Mutating an antibody Fv against phosphoribosylglycinamide formyltransferase

The antibody covers a surface of loops and strands, bearing aromatic and positively charged side chains, on phosphoribosylglycinamide formyltransferase from the Terrabacteria group. All structures and binding effects here are computed predictions, not laboratory measurements.

Target sequence: MAHPQMFDDDDPLLERVRAIALALPGAQEKISHGRPAFFTTRVHCYYGGSVRTDGHWHAHDRAVVLHLPTAETAALLEEARCFVPAYLGPSGWIGVDLDERTDAQELAELIEESYRTVAPTRLVAQLDDTAR

Starting antibody: VH: EVQLVQSGAEVKKPGSSVKVSCKASGGSILDSEYSWVRQAPGQGLEWMGVIALAFGYTNYAQKFQGRVTITADESTSTAYMELSSLRSEDTAVYYCARGEVLSPGDAFDYWGQGTLVTVSS VL: NFMLTQPHSVSESPGKTVTISCTRSSGSISKRLVQWYQQRPGSAPTTVIYEGSKRFSGVPDRFSGSIDSSSNSASLTISGLKTEDEADYYCQSDDSNGTNYVFGGGTKLTVL

Modelled complex:
Amino acid sequence: MAHPQMFDDDDPLLERVRAIALALPGAQEKISHGRPAFFTTRVHCYYGGSVRTDGHWHAHDRAVVLHLPTAETAALLEEARCFVPAYLGPSGWIGVDLDERTDAQELAELIEESYRTVAPTRLVAQLDDTAR
Amino acid sequence: EVQLVQSGAEVKKPGSSVKVSCKASGGSILDSEYSWVRQAPGQGLEWMGVIALAFGYTNYAQKFQGRVTITADESTSTAYMELSSLRSEDTAVYYCARGEVLSPGDAFDYWGQGTLVTVSS
Amino acid sequence: NFMLTQPHSVSESPGKTVTISCTRSSGSISKRLVQWYQQRPGSAPTTVIYEGSKRFSGVPDRFSGSIDSSSNSASLTISGLKTEDEADYYCQSDDSNGTNYVFGGGTKLTVL
Repeated sequence: MAHPQMFDDDDPLLERVRAIALALPGAQEKISHGRPAFFTTRVHCYYGGSVRTDGHWHAHDRAVVLHLPTAETAALLEEARCFVPAYLGPSGWIGVDLDERTDAQELAELIEESYRTVAPTRLVAQLDDTAR
Repeated sequence: EVQLVQSGAEVKKPGSSVKVSCKASGGSILDSEYSWVRQAPGQGLEWMGVIALAFGYTNYAQKFQGRVTITADESTSTAYMELSSLRSEDTAVYYCARGEVLSPGDAFDYWGQGTLVTVSS
Repeated sequence: NFMLTQPHSVSESPGKTVTISCTRSSGSISKRLVQWYQQRPGSAPTTVIYEGSKRFSGVPDRFSGSIDSSSNSASLTISGLKTEDEADYYCQSDDSNGTNYVFGGGTKLTVL
């Protein structure tokens, strides 16, 4: 029937993603298609994604879906935690499953890289001005 | 340029069903969401529901729960809306409207031409 | 569950300015994105304003959108009114979960 929420609002992994994503210049959150979406002018990160295999949908509810450069997606897709989100793979989108052992610095770097790929040049420049 | 072309007008009897199609040309439905919006004669716009294939996602306005089914055929780039148990107050123009799933705004960037469905005995 | 309330009609002379309001009944309008659509007689709607204040491609800069959190409302302002601006205007927003889209009741703009 309806697809209201495909995430747990109290999910500690979501709170880690929020802390990272919302610290980036101009970033905002909204619920889009039943999942948290992080954006400036366009979405650079979803929390959660789906895979379609043999006509069936498989949810990856604890994951980030990111838009990364082609060379990086090719390398990451060799890792078991990574998946091709339904229909978005040819556009350079990749899913990365999260768990309690996910490295926080690596997660921040992945989300930031997606931000740099998607966000307006002026906002990326603000990030460069404050980065160490 | 993306164009949304809808199926032709239909005349239906109360209690029957109607299925309206919306074919996208000049673009893909895979990175898009499709909403269905109706407008009864002399009335405003009423959102019915949405499909976003990339997320395996469908959702329907509560008013239409149980009567509306929205599907899509990726091989033909066509979205469908089926409304069952028709009654006279379902007489309306039915629009499909497209948005980008990666856009945060939920704005529809393209609209179909509309399909008049008339429900009369 | 919420409603968006618009005045039924507004009118103004060519060259003048009109503002169409859109008031949200529950939940904060400033925490959601608001769109405005124009529908000329016999035509499908077209997008004028998205995300509260951004003009859609090809929309003249005399169209502007704004949000007022104190009155929990959005506004579409049209300056330098032209006769071609005569149309129905609809605001649209979503609920707090982002799952349901709601249109305002529509406003008929008459340019006299």

Numbering runs sequentially along each chain. Antibody residues are marked heavy or light, and unmarked residues, such as histidine H33, are the target's. Each variant is made from, and compared with, the parent sequence, the best design so far.

What happens with heavy P104A and light N97S?

Result: A predicted loss. In the parent sequence, heavy P104 in CDR-H3 rests against F39, T41 and R42 and hydrogen-bonds to K30 through its backbone, while light N97 grazes Q5 and I31. The variant cannot be placed reliably on the target, so its contacts are unknown.

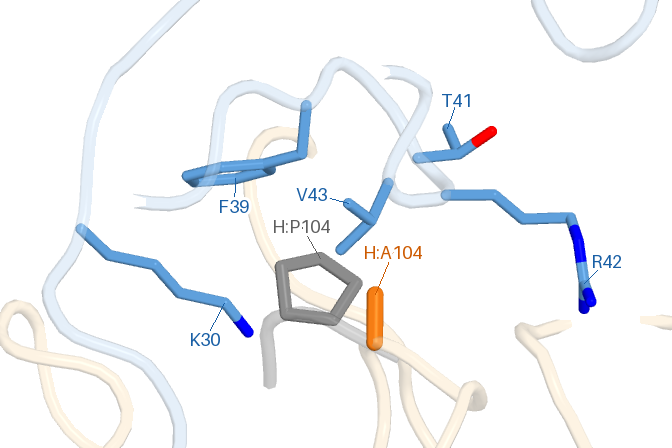
Heavy P104A beside K30, F39, T41 and R42, with the old side chain gray, the new one orange and target residues blue. The close-ups each come from a single predicted structure, whose polar contacts are dashed; the text goes by what most predictions agree on, which may be fewer bonds.

How do heavy Y57N and light K54S fare?

Result: They are expected to hurt. Heavy Y57 in CDR-H2 lies against H3, M6 and H33, whereas light K54 only brushes T40 and T41. No dependable structure emerges, but losing the ring's broad surface is a plausible cause.

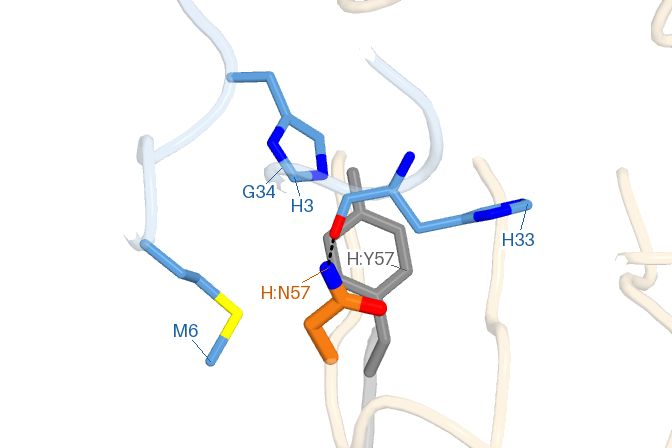
Heavy Y57N beside H3, M6 and H33.

What follows from heavy A52Y and heavy F55W?

Result: The prediction is a loss. Both original CDR-H2 residues touch H33, and heavy F55 also meets Y46. Larger side chains may crowd this area, although the variant's binding arrangement is uncertain.

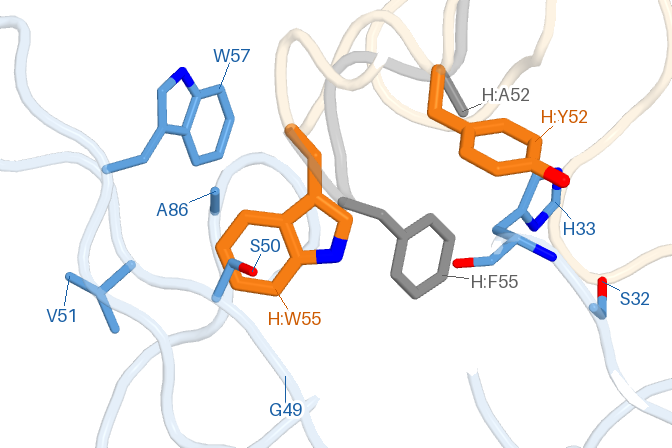
Heavy A52Y and heavy F55W, overlaid on the parent's pose, near H33, S50 and W57.

What about heavy A54F with heavy F55N?

Result: This pair is expected to hurt. It puts a ring where heavy A54 touches L88 and removes the ring lying against H33 and Y46. Without a trustworthy structure, neither change can be singled out.

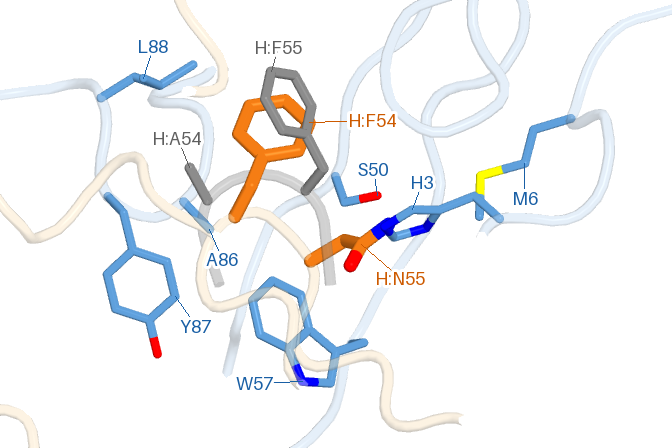
Heavy A54F and heavy F55N near W57, Y87 and L88.

What do heavy Y57E and heavy E100L do?

Result: A predicted loss, with no reliable placement. Glutamate lacks the aromatic face of heavy Y57, and leucine cannot keep the salt bridge from heavy E100 to R42. Either could matter.

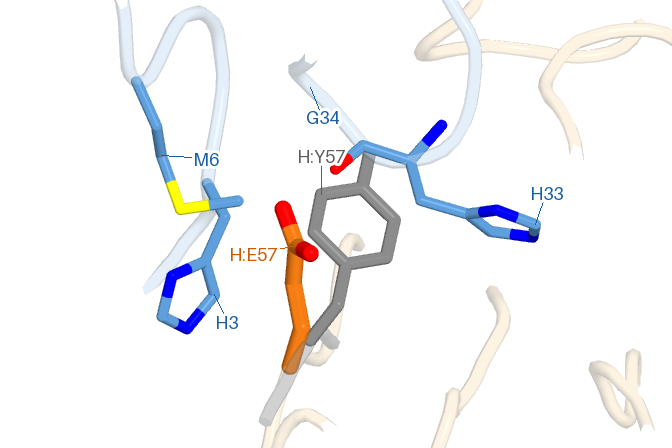
Heavy Y57E, overlaid on the parent's pose, near H3, M6 and H33.

How does heavy P104A fare with light L33F?

Result: A large predicted gain, and this becomes the parent sequence. In CDR-L1, light L33 hardly reaches F39, but phenylalanine settles against it. Heavy A104 keeps the K30, F39 and T41 contacts, gives up R42 and adds a backbone-to-backbone hydrogen bond with T41, plausibly because alanine has the amide hydrogen that proline lacks.

Meanwhile, heavy L53 leaves Y87 and light D94 loses its salt bridge to K30. Since heavy P104A also appears in a losing variant, the new ring probably contributes, alone or together with alanine.

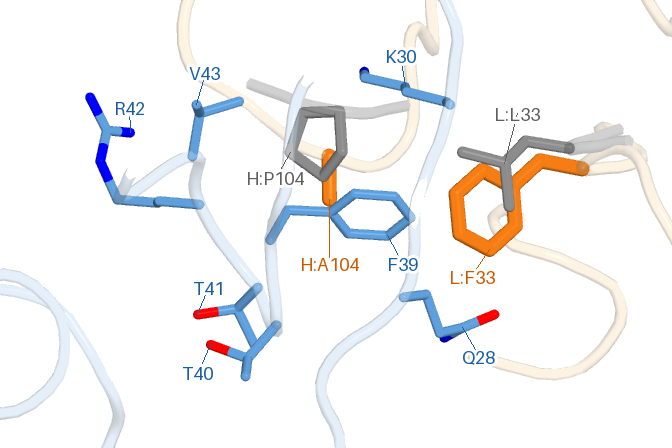
Heavy P104A and light L33F around K30, F39 and T41.

What comes of heavy Y57F and light F33E?

Result: They are expected to hurt. Heavy F57 keeps H33 and trades H3 for M6, while light E33 makes no lasting contact. Light R32 reaches Q28 and F39, but may be a poor substitute for a ring against F39.

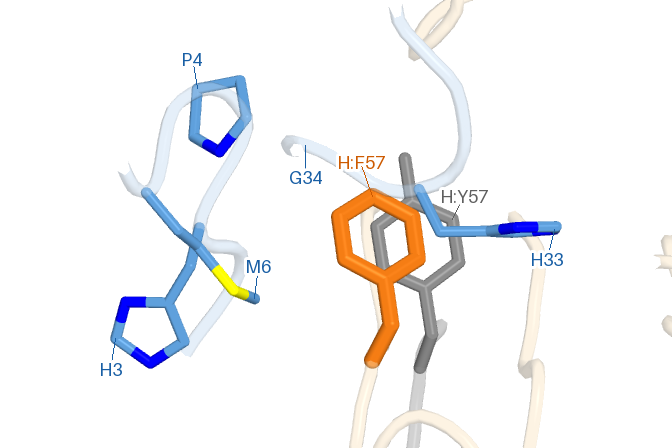
Heavy Y57F beside H3, M6 and H33.

What happens with heavy D106E and light F33L?

Result: A large predicted loss, with no dependable structure. Glutamate keeps the charge of heavy D106, but its extra length may disturb the salt bridge to K30. Leucine removes the ring against F39, another possible cause.

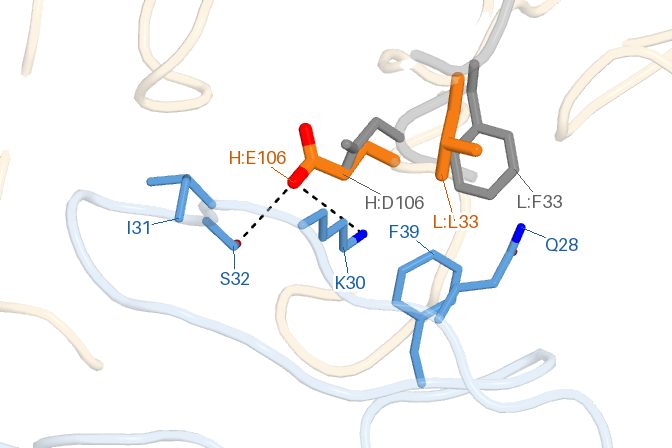
Heavy D106E and light F33L near K30 and F39.

How do heavy Y57L and light F33Y compare with the parent sequence?

Result: They are expected to hurt. Heavy L57 still meets H3 and H33, but light Y33 only skims K30 and F39, suggesting that its hydroxyl fits poorly. Heavy L102 also loses Y46, and new contacts with Y87, G34 and H33 apparently do not compensate.

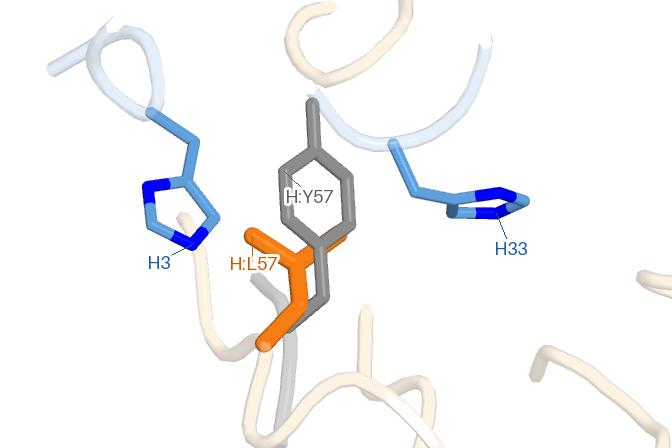
Heavy Y57L beside H3 and H33.

What do heavy N59W and light S96V bring?

Result: A predicted loss. Heavy N59 grazes A2 and H3, whereas tryptophan lies against H3 and P4. Light V96 brushes I31, where serine has no stable contact. These added contacts do not explain the outcome.

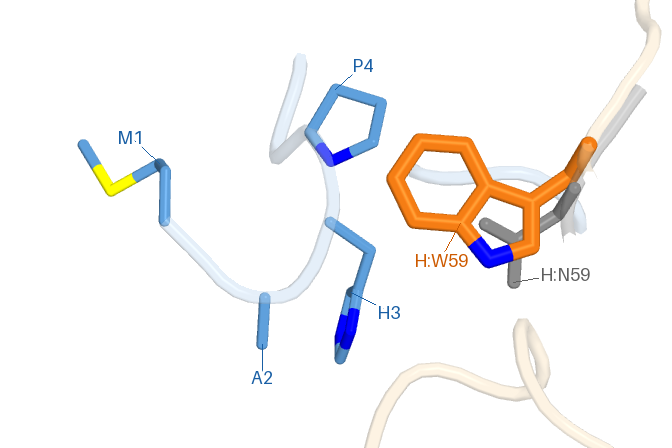
Heavy N59W near A2, H3 and P4.

What about heavy D31E with heavy A54M?

Result: The pair is expected to help, and both mutations carry forward. In CDR-H1, heavy D31 has no steady partner, but the longer glutamate hydrogen-bonds to S91. Heavy M54 exchanges alanine's Y87 contact for Y46 and L88. Heavy L53 regains Y87, and light R32 and light N97 bond to the backbones of I31 and G34, respectively. Neither mutation can take sole credit.

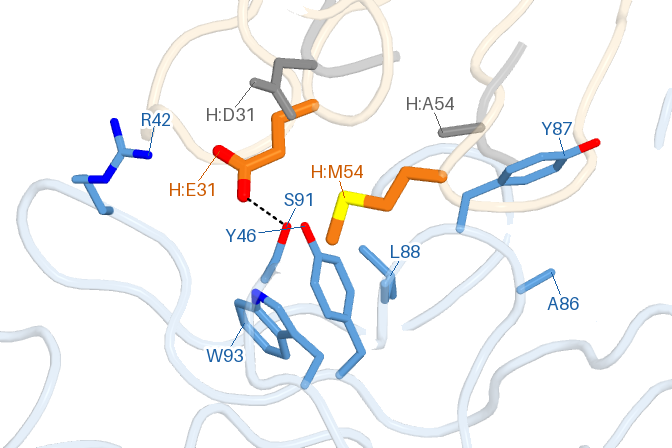
Heavy D31E and heavy A54M near Y46, Y87, L88 and S91.

What follows from heavy L102F and light N97S?

Result: A predicted loss. In CDR-H3, heavy F102 keeps leucine's backbone bond to V43 and its contacts with Y46 and W93, and adds L88. However, light S97 loses the backbone bond to G34, and light G98 loses its bond to H33. The cost may lie in CDR-L3.

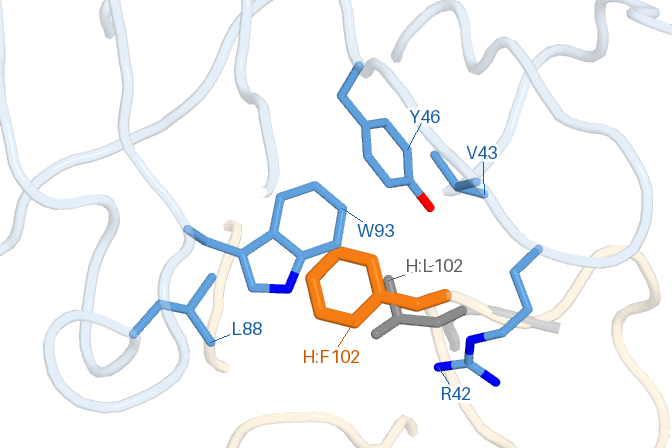
Heavy L102F among V43, Y46, L88 and W93.

How does heavy L102F fare with heavy M54A?

Result: A predicted gain, giving a new parent sequence. Heavy F102 again meets Y46, L88 and W93, while heavy A54 returns to Y87. Heavy A52 and heavy V101 gain H33, although heavy L53 leaves Y87 and the light-chain bonds to I31 and G34 disappear.

Since the G34 bond is lost here too, its loss alone seems not to explain the previous variant. Heavy M54 and heavy F102 may instead compete for Y46 and L88, though keeping light N97 could also matter.

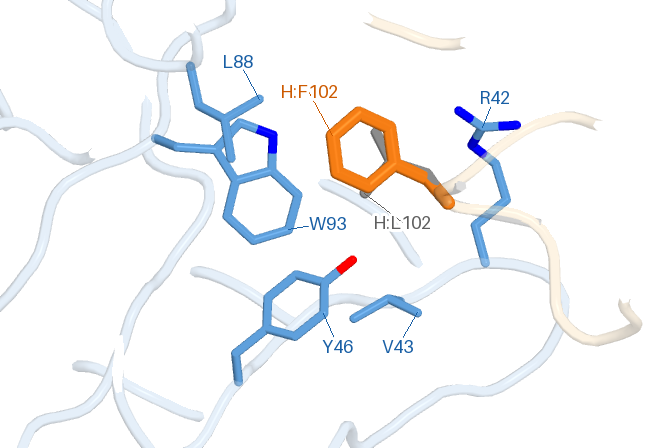
Heavy L102F beside Y46, L88 and W93.

What comes of heavy L30A and light G98K?

Result: They are expected to hurt greatly. Heavy A30 still touches Y87, and light K98 grazes A2 where glycine grazes I31. The contacts leave so large an effect unexplained, but alanine may cover Y87 less well, or CDR-L3 may need glycine's flexibility.

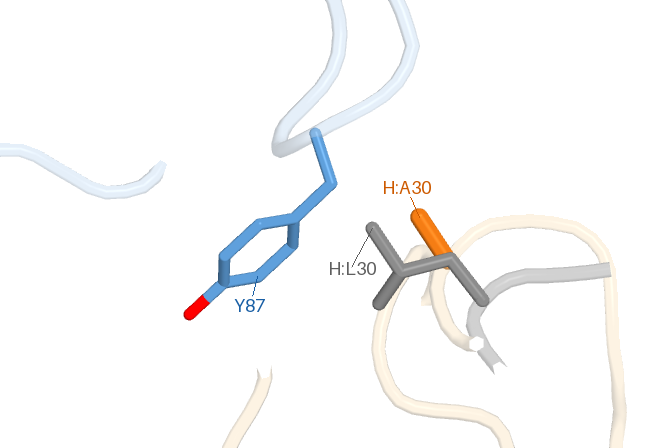
Heavy L30A beside Y87.

What do heavy E33F and heavy S103I do?

Result: A large predicted loss. Heavy F33 rests on H33 without glutamate's hydrogen bond. Heavy I103 meets R42 but loses serine's backbone bond to K30, and heavy A104 no longer packs against T41. Nonpolar bulk seems a poor exchange for these hydrogen bonds.

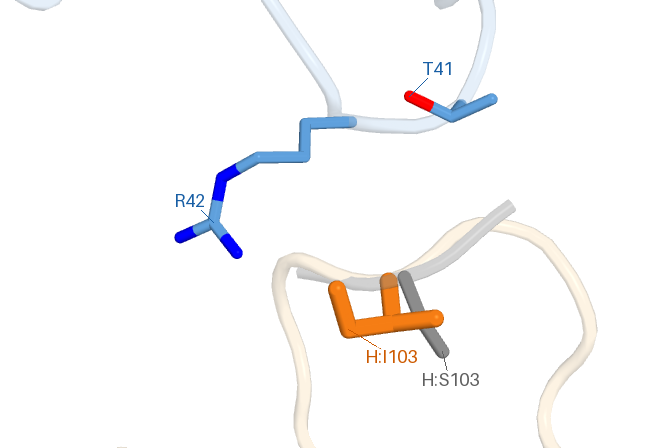
Heavy S103I near T41 and R42.

What happens with heavy F55P and heavy Y57N?

Result: The predicted loss is large, and no reliable placement emerges. The original rings both touch H33, with heavy F55 also on Y46 and heavy Y57 on H3. Removing them probably strips away that packing, and proline may also distort CDR-H2.

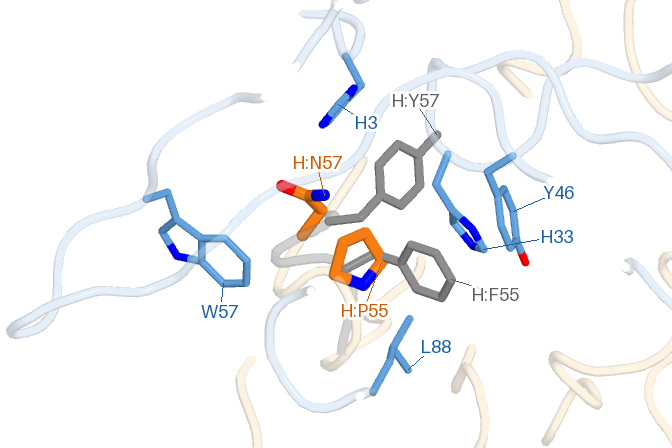
Heavy F55P and heavy Y57N, overlaid on the parent's pose, near H3, H33 and Y46.

How do heavy E33S and heavy G105S fare?

Result: They are expected to hurt. Heavy S33 scarcely reaches H33, and heavy residue 105 only brushes K30 before and after. Both replacements tried for heavy E33 lose its hydrogen bond, suggesting that it matters, though neither is tested alone.

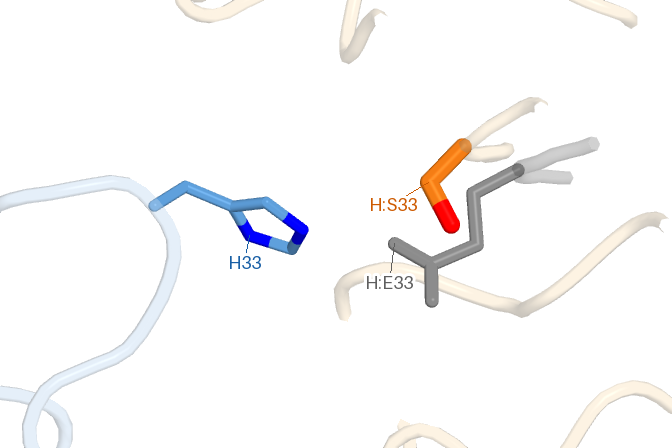
Heavy E33S beside H33.

The best design overall carries heavy D31E, heavy L102F, heavy P104A and light L33F. It is a large predicted gain over the start, with a confidently modelled interface.

Final antibody: VH: EVQLVQSGAEVKKPGSSVKVSCKASGGSILESEYSWVRQAPGQGLEWMGVIALAFGYTNYAQKFQGRVTITADESTSTAYMELSSLRSEDTAVYYCARGEVFSAGDAFDYWGQGTLVTVSS VL: NFMLTQPHSVSESPGKTVTISCTRSSGSISKRFVQWYQQRPGSAPTTVIYEGSKRFSGVPDRFSGSIDSSSNSASLTISGLKTEDEADYYCQSDDSNGTNYVFGGGTKLTVL

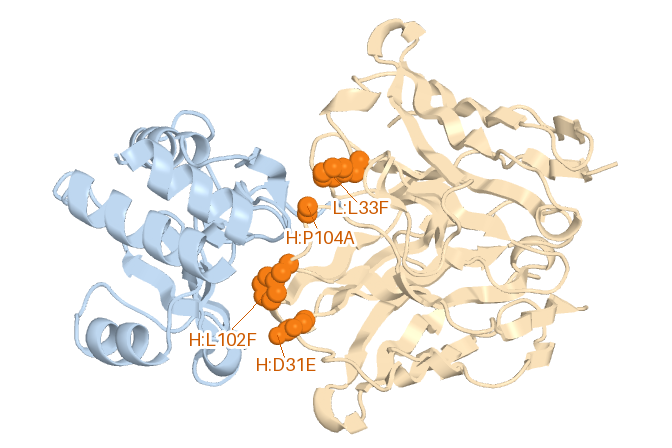
The final complex, with the target pale blue, the antibody pale orange and side chains that differ from the start as orange spheres.

The predictions favor a CDR-H3 that combines backbone bonding with fitted side chains: phenylalanine at heavy 102 against Y46, L88 and W93, alanine at heavy 104 bonding to T41, and acidic heavy E100 and heavy D106 facing R42 and K30. Around it, they favor phenylalanine at light 33 against F39, glutamates at heavy 31 and heavy 33 reaching S91 and H33, leucine at heavy 30 on Y87, and rings at heavy 55 and heavy 57 around H33.

Because mutations come in pairs, these preferences are inferences. They argue against removing those rings, adding bulk at heavy 52, heavy 103 or light 98, placing a polar side chain at light 33, or enlarging heavy 54 when heavy 102 is phenylalanine.